Scientist: The target is a bacterial NadR/Ttd14 AAA domain-containing protein, with this sequence: MFKLNSNLGLCGAHRTGKTTLAIAIASRLNIPFVRTTTSQVFAQLGLDPAEPMDFKTRLFVQNHVLDAAEQVWQNSAVPFVSDRTPIDMIAYTLADIQGKTEVDFDLLSQYIDRCFASTNQFFQNLAIIQPGIPLVYEDGKAALNAAYIEHINVLVIGLCRDSRLKANVFCNLRDTISLEIRILNILEYFGSI

The starting design is a 63-residue minibinder: NMTQGEQYAQEFLNDDDVPPEVKAYIQEKVDNGDAEYFEILDEADGAEDALLALKLLYKMSQQ

The predicted pose of the binder on its target:
């Protein structure tokens, strides 16, 4: 029987099945599934998530999202499985930068450094969950969503190669879409008997 | 308009193949306005993935 000795974080784009995978691993091992939320952060800051915001305000919000997440992780029984990590937070934050976005690089660099430090504190093990091949899409909105998923995936992979990251990293093969095979590959890589 | 996760919840509540105890769990989350569970469904990779996530969360809640 496999068990984990330290925390596992699943990182990757939305719509990859990583949330269900995290829940399934937690259930299999009878350990906590830990999820963090952003909705209470917006309410506490008096901000409307539907309102446009400049990138400086985005970074301010992201630092509070990380604060809230760290409180959850700090208070959770170890080991646990999370479907979100600070690596994902970096990836989605970077993906919001467009050609004309005004970026305070010092603030961005501080946030990125903080996310790596937080990842190193809470997640000894990271599993990158890649979107399956082929992606299912329909009309033009579906195609745009697929491109965004691929963009996030590339950012997550790149961030997990950064020398600031100390976690043990596993990256699944894209053609591994079976939930049971995904579970077994992760447990074989990180787990112990 | 409903999110994808809210649409899945309604589909499952109306699906005769979904176990009654899972429907009761879904209805509890709807009644409580638990946005986090709808976010989980919204992030799912299709309806089958969403239902499996709900069944697993229900199972874990019975510990």
């Amino acid at each position: 029987m496999f068990k984990l000795n330290s925390n596992l974080g699943l990182c990757g784009a939305h719509r990859t099945g990583k949330t269900t995978l995290a829940i399934a691993i937690a259930s299999r091992l009878n350990i906590p599934f830990v999820r963090t939320t952003t909705s209470q952060v917006f309410a506490q800051l008096g901000l409307d998530p539907a309102e446009p915001m400049d990138f400086k305000t985005r970074l301010f919000v992201q630092n509070h999202v990380l604060d809230a997440a760290e409180q959850v992780w700090q208070n959770s029984a170890v080991p646990f499985v999370s479907d979100r990590t600070p690596i994902d937070m970096i990836a989605y934050t970077l993906a919001d930068i467009q050609g004309k976005t005004e970026v305070d690089f010092d603030l961005l660099s501080q946030y990125i450094d903080r996310c790596f430090a937080s990842t190193n504190q809470f997640f000894q093990n990271l599993a990158i969950i890649q979107p399956g091949i082929p992606l299912v899409y329909e009309d033009g909105k579906a195609a745009l969503n697929a491109a965004y998923i691929e963009h996030i995936n590339v950012l997550v992979i790149g961030l997990c190669r950064d020398s600031r990251l100390k976690a043990n990293v596993f990256c699944n093969l894209r053609d591994t879409i079976s939930l049971e095979i995904r579970i077994l590959n992760i447990l074989e890589y990180f787990g112990s008997i | 308009n409903m999110t994808q996760g809210e649409q899945y919840a309604q589909e499952f509540l109306n699906d005769d193949d979904v176990p009654p105890e899972v429907k009761a769990y879904i209805q509890e989350k709807v009644d409580n306005g638990d946005a986090e569970y709808f976010e989980i469904l919204d992030e799912a990779d299709g309806a089958e993935d969403a239902l499996l996530a709900l069944k697993l969360l229900y199972k874990m809640s019975q510990q």

Where do they meet?

Colleague: The binder's helix 4 lays Asp49, Leu52, Ala53, Leu56, Leu57 and Met60 along a target helix, from Thr20 to Ser27. From helix 3, Ile40 rests against target Thr19 and Arg35, while Glu43 forms salt bridges with Arg35 and Arg84. All structures and binding effects here are computed predictions, not measurements.

Scientist: What does I40H+A53L+M60N do?

Colleague: It is predicted to destabilize the complex greatly. Ile40 had Thr19 and Arg35 as target partners, Ala53 had Thr20, and Met60 had Ala26 and Ser27. The variant cannot be placed reliably. Added polarity or bulk may spoil that packing, but no single mutation can be blamed. The starting design remains the baseline, which only a predicted gain replaces.

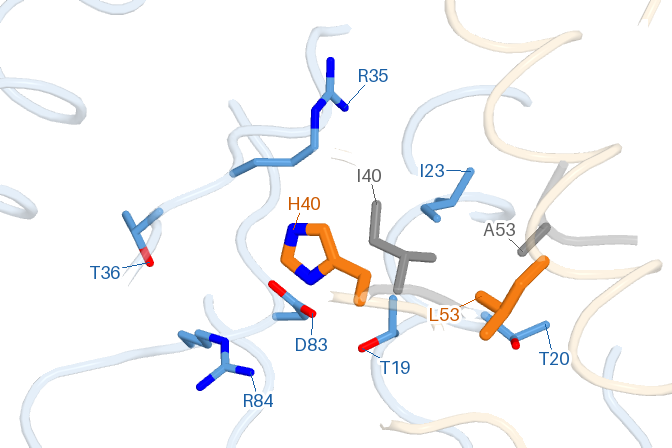
I40H and A53L near target Thr19, Thr20 and Arg35, with old side chains gray, new ones orange and target residues blue. Here and below, any dashes link polar atoms that lie close in one sampled model; the text counts only contacts that most of the models share.

Scientist: And E36V+E43Q, in helix 3?

Colleague: A large predicted loss. Glu36 only grazed target Arg35, whereas Glu43 paired with both Arg35 and Arg84. No dependable arrangement emerges, plausibly because neutral glutamine cannot replace those salt bridges, though Val36 may contribute.

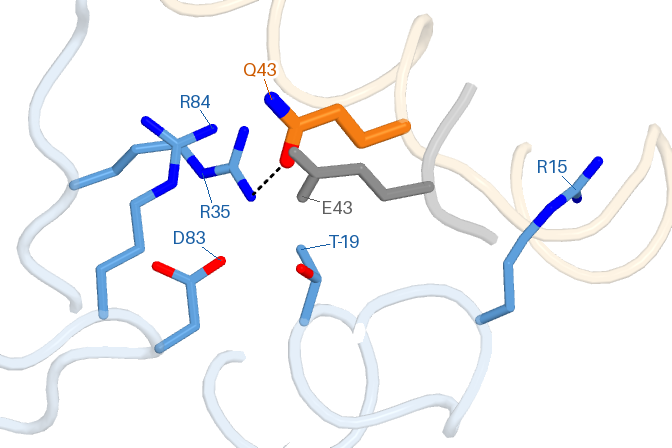
E43Q beside target Arg15, Arg35 and Arg84.

Scientist: How does E39D+M60K fare?

Colleague: This pair is predicted to stabilize the complex and becomes the baseline. In helix 3, Asp39 turns a glancing contact with target Arg35 into a salt bridge. Lys60 keeps methionine's packing against target Ala26 and Ser27, adds Pro32, and hydrogen-bonds to the Ile31 backbone, a job suited to a hydrocarbon stem tipped with an amine. Binder Gln63 also gains hydrogen bonds to Ser27. Either mutation could be responsible.

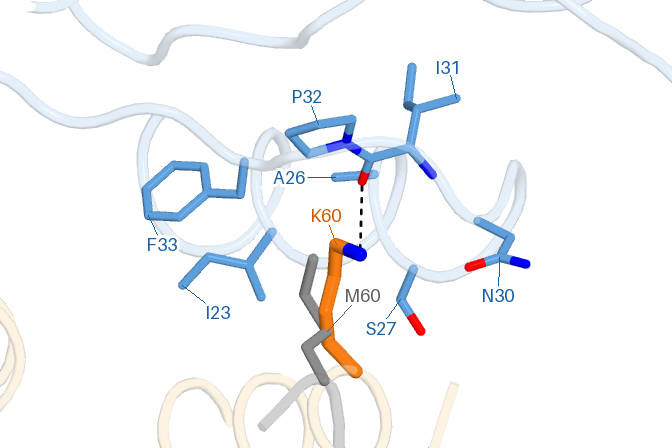
M60K with target Ala26, Ser27, Ile31 and Pro32.

Scientist: What about E36Q+D49E+L54A?

Colleague: A predicted gain, so all three carry forward. Gln36 still lies against target Arg35 and adds a hydrogen bond to its backbone; an amide can donate one, unlike a carboxylate. In helix 4, Glu49 leans on target Thr20 where aspartate hydrogen-bonded, and position 54 has no lasting target contact either way. Binder Gln4 picks up target Lys141, while Asp39 loses its salt bridge. The credit cannot be divided.

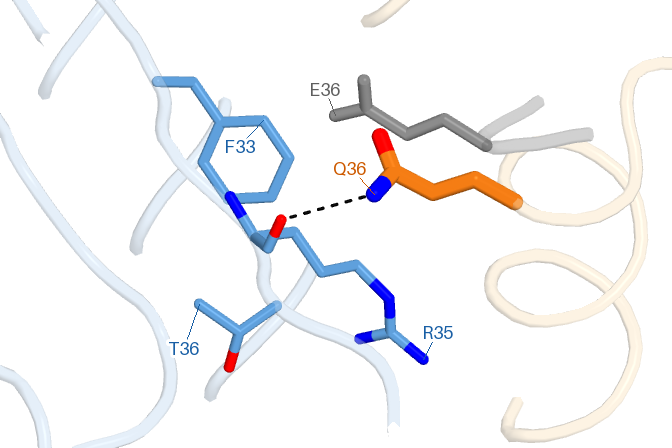
E36Q alongside target Phe33, Arg35 and Thr36.

Scientist: What happens with I40V+E43M+K59R?

Colleague: The predicted loss is large, with no trustworthy placement. Methionine removes the charge that Glu43 offered target Arg35 and Arg84, and is a poor substitute in its hydrogen bond to Thr19. Valine shortens a side chain that met Thr19 and Arg35. Lys59, in helix 4, only brushed target Ser27, so the other two mutations look likelier causes.

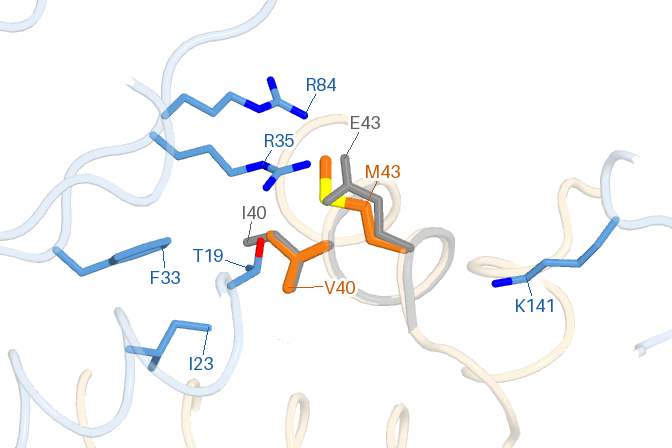
E43M and I40V, overlaid on the earlier design's pose, near target Thr19, Arg35 and Arg84.

Scientist: And E43P+K59R?

Colleague: It is predicted to destabilize the complex severely, and the binder's position is again uncertain. Proline cannot pair with the target arginines and may also distort helix 3. That probably matters more than altering the faint Ser27 contact of Lys59.

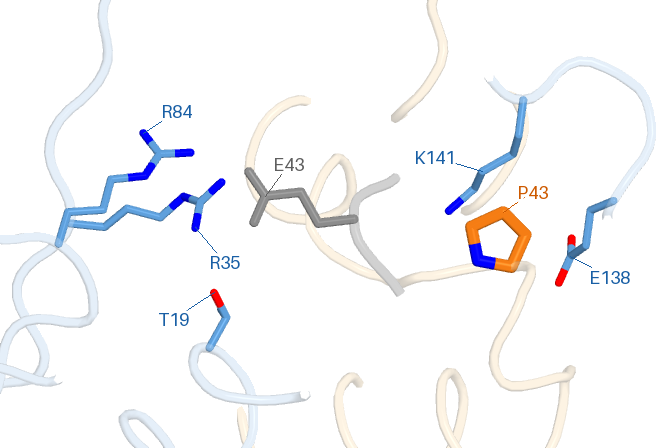
E43P, overlaid on the earlier design's pose, with target Thr19, Arg35 and Arg84.

Scientist: What does K60E do alone?

Colleague: It brings a large predicted loss. Lys60 hydrogen-bonded to the backbone of target Ile31, and glutamate cannot donate such a bond. That is a plausible cause, although the variant has no reliable structure to inspect.

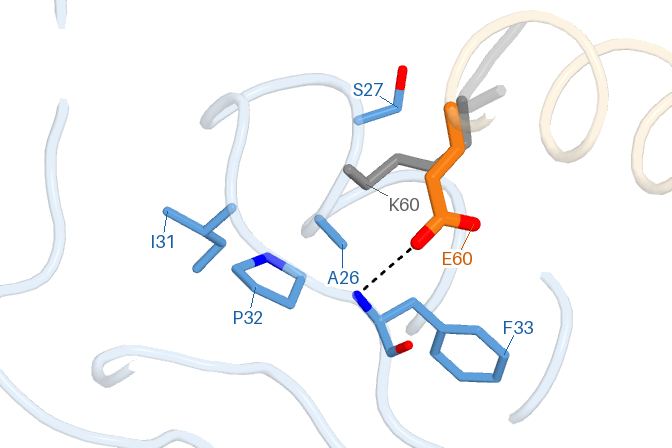
K60E beside target Ser27, Ile31 and Pro32.

Scientist: How about Q4W+K59T+K60Q?

Colleague: That step is predicted to destabilize the complex. In helix 1, Trp4 spreads from target Lys141 onto Glu138 and Asp139, while Thr59 still only skims Ser27. Gln60 hydrogen-bonds to the target backbone at Ile31 and Phe33 but leaves Pro32. Elsewhere, binder Gly46 and Gln63 lose hydrogen bonds to Glu138 and Ser27, and Glu49 loses its Thr20 packing. The new contacts apparently do not make up for those surrendered.

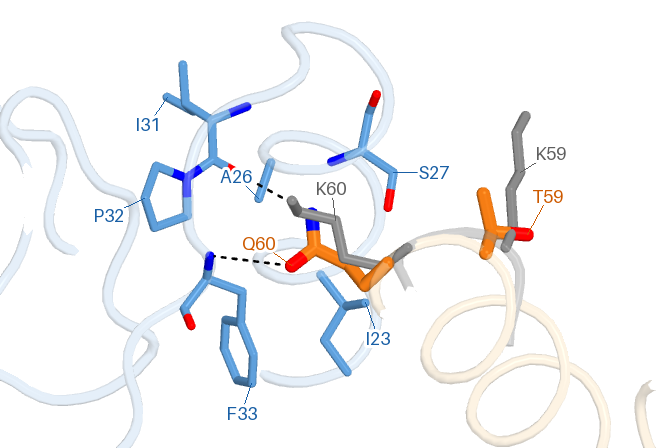
K60Q and K59T with target Ser27, Ile31, Pro32 and Phe33.

Scientist: What comes of Q36M+L57M?

Colleague: The prediction is essentially unchanged, so the baseline stays. Met36 remains against target Arg35 without glutamine's hydrogen bond, and Met57 covers Ile23 as leucine did. Binder Glu49 loses its Thr20 packing. Both mutated positions seem to tolerate a flexible, nonpolar replacement.

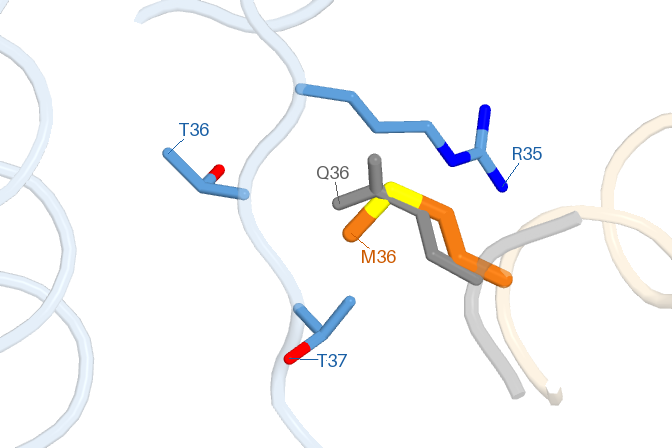
Q36M next to target Arg35, Thr36 and Thr37.

Scientist: And K60R?

Colleague: Arginine is predicted to destabilize the complex sharply, leaving no credible placement. Positive charge alone is therefore insufficient. Its broad guanidinium group may not fit where lysine lay along target Ala26, Ser27 and Pro32 to reach Ile31.

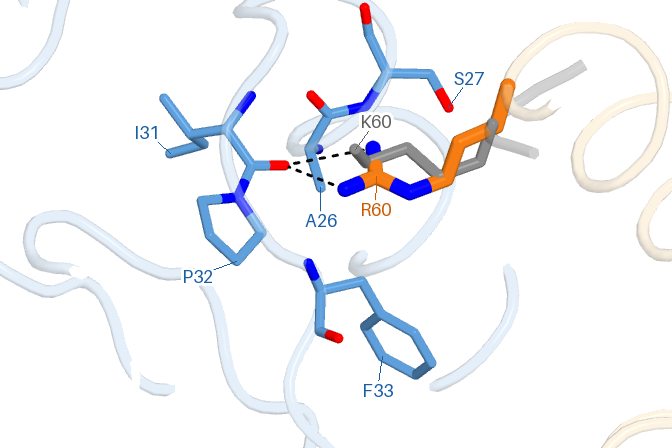
K60R among target Ala26, Ser27, Ile31 and Pro32.

Scientist: What does Y8R do, in helix 1?

Colleague: It gives a large predicted gain and enters the baseline. Tyr8 touched and hydrogen-bonded to target Glu138; Arg8 forms a salt bridge with it. That pairing seems to outweigh the nearby positive charge of target Lys141. The binder's loop residue Asp45 also gains contact with target Val136.

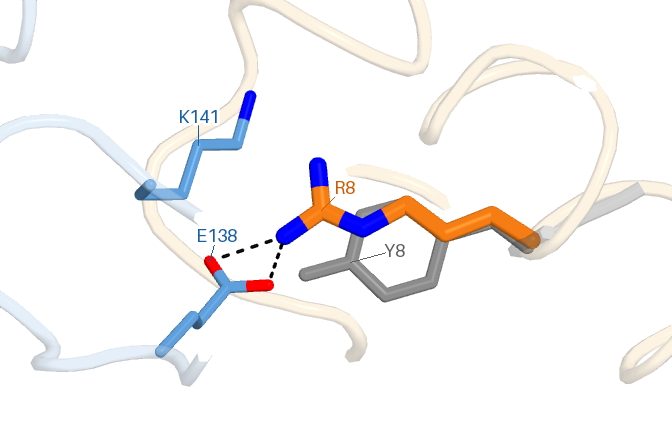
Y8R with target Glu138 and Lys141.

Scientist: How does D42S+A53I turn out?

Colleague: As a predicted loss. Asp42, in helix 3, hydrogen-bonded through its backbone to target Lys141, whereas serine holds no steady contact. Ile53 settles against target Thr20, which alanine scarcely reached, but binder Glu49 and Leu56 lose their packing there, and Ile40 leaves Thr19. This step cannot separate the two mutations.

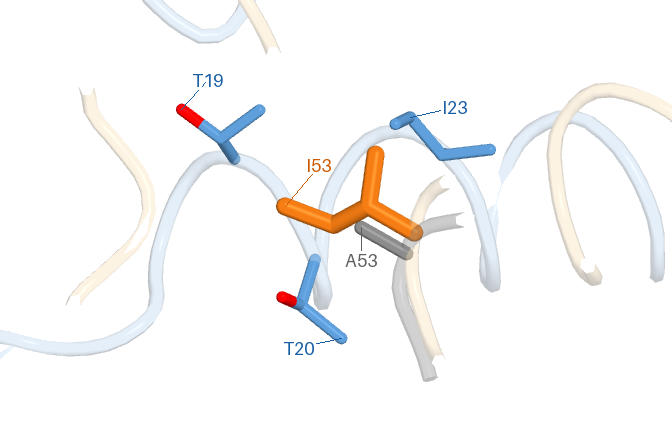
A53I near target Thr19, Thr20 and Ile23.

Scientist: What about E43D by itself?

Colleague: It is predicted to destabilize the complex. Aspartate retains the salt bridges to target Arg35 and Arg84, and binder Asp39 even regains one with Arg35, so the contacts do not explain the loss. Perhaps the shorter acid reaches its partners with poorer geometry.

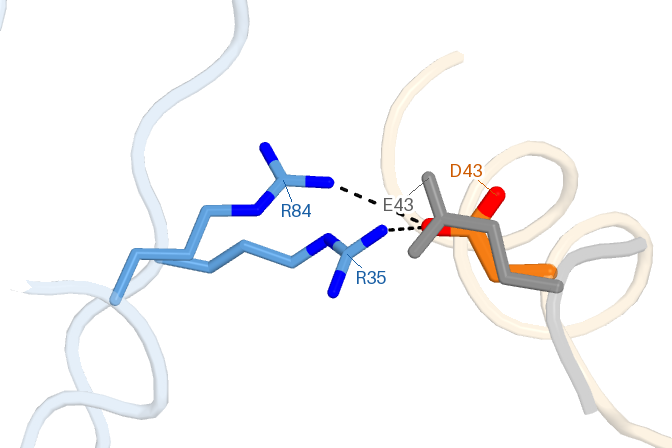
E43D with target Arg35 and Arg84.

Scientist: And Q4E+E43D?

Colleague: Another predicted loss. Gln4 touched and hydrogen-bonded to target Lys141, but Glu4 makes no lasting contact despite its complementary charge. Asp43 pairs with target Arg35 and misses Arg84, consistent with insufficient reach.

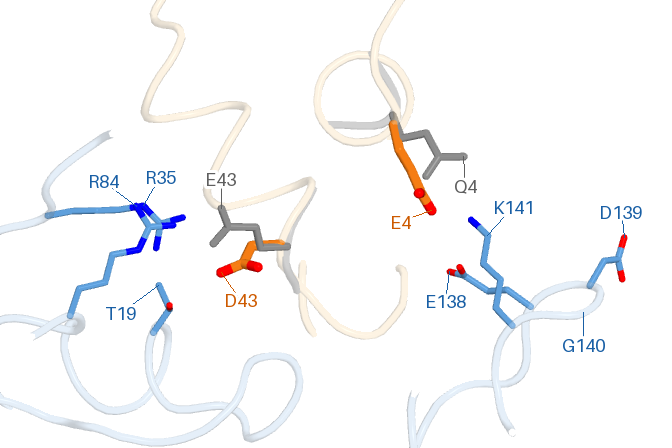
E43D and Q4E with target Arg35, Arg84 and Lys141.

Scientist: What follows from E43D+Y58F?

Colleague: Here the predicted loss is large. The binder shifts, Asp43 gives up both salt bridges and merely grazes target Thr19, and Ile40 loses its packing there. Position 58, in helix 4, has no steady target contact before or after, so it is unclear why removing its hydroxyl deepens the loss.

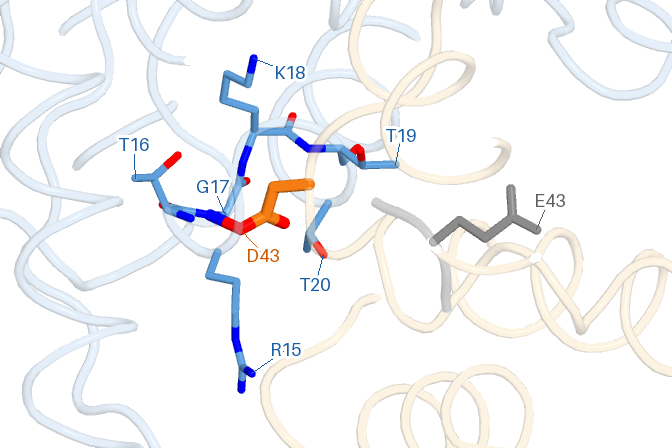
E43D, with the old binder overlaid on the new pose, near target Arg15, Thr19 and Thr20.

Scientist: How about R8Y+A53I?

Colleague: Together they are predicted to stabilize the complex, and both are kept. The restored Tyr8 hardly reaches target Glu138, so that salt bridge disappears, while Ile53 again fills in against Thr20. The same packing is lost at binder positions 40, 49 and 56 as with D42S+A53I, but now Glu43 nestles against target Thr19 and Arg35, and the Asp39 backbone hydrogen-bonds to Arg35. Only A53I distinguishes this design from the baseline before Y8R, so isoleucine appears helpful, at least alongside Tyr8 and Asp42.

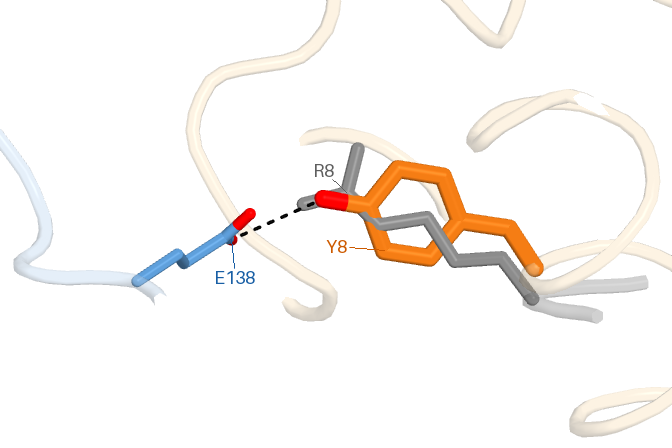
R8Y beside target Glu138.

Scientist: What does D45Q+A47N+L56M do?

Colleague: It is predicted to destabilize the complex greatly, with no reliable arrangement. Asp45 formed a salt bridge with target Arg15, touched Leu135 and Val136, and hydrogen-bonded to the Val136 backbone. In helix 4, Leu56 covered target Ile23 and Ala24, while Ala47 had no regular partner. Neutralizing Asp45 is a reasonable suspect, though it is not isolated.

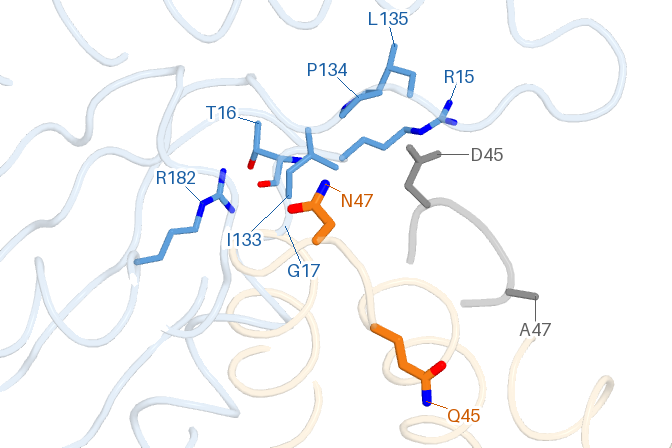
D45Q and A47N, overlaid on the earlier design's pose, near target Arg15, Pro134 and Leu135.

Scientist: And K59R alone?

Colleague: There is no appreciable predicted change, and lysine stays. Either side chain just brushes target Ser27. This suggests that the earlier losses involving K59R came from its companion mutations.

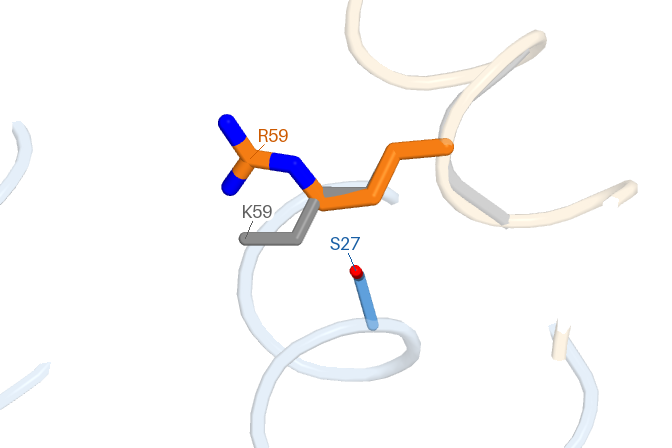
K59R next to target Ser27.

Scientist: Which design comes out best overall?

Colleague: The one produced by R8Y+A53I, with a confidently modelled interface and a large predicted gain over the start. Its net mutations are E36Q+E39D+D49E+A53I+L54A+M60K, giving: NMTQGEQYAQEFLNDDDVPPEVKAYIQEKVDNGDAQYFDILDEADGAEEALLIAKLLYKKSQQ

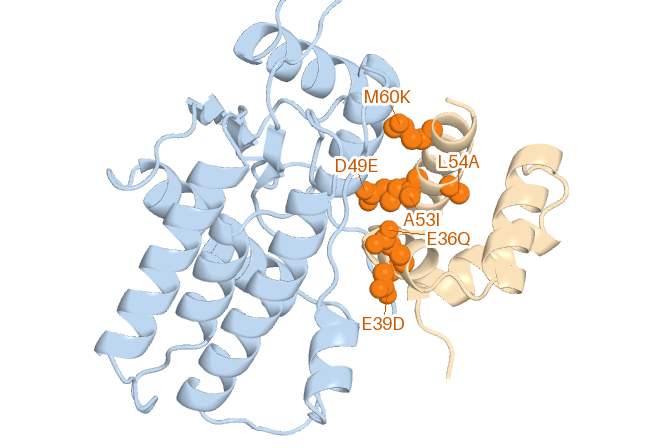
The whole final complex, with the target pale blue, the binder pale orange and side chains that differ from the start as orange spheres.

Scientist: So what does this target want from a binder?

Colleague: The predictions favor acids facing its arginines: glutamate at binder position 43 for Arg35 and Arg84, and probably aspartate at 45 for Arg15. They favor hydrophobic side chains nearby, with Ile40 against target Phe33 and Arg35, and Leu52, Ile53, Leu56 and Leu57 covering Thr20, Ile23 and Ala24. At 60 they favor lysine, reaching the target's Ile31 backbone. Binder Gln36, Asp39, Glu49 and Gln63 add hydrogen bonds, and Arg8 facing target Glu138 helps in one background, though the best design does without it.

The predictions argue against shortening or neutralizing Glu43, and against replacing Lys60, even with arginine. Positions 36, 57 and 59 look more forgiving.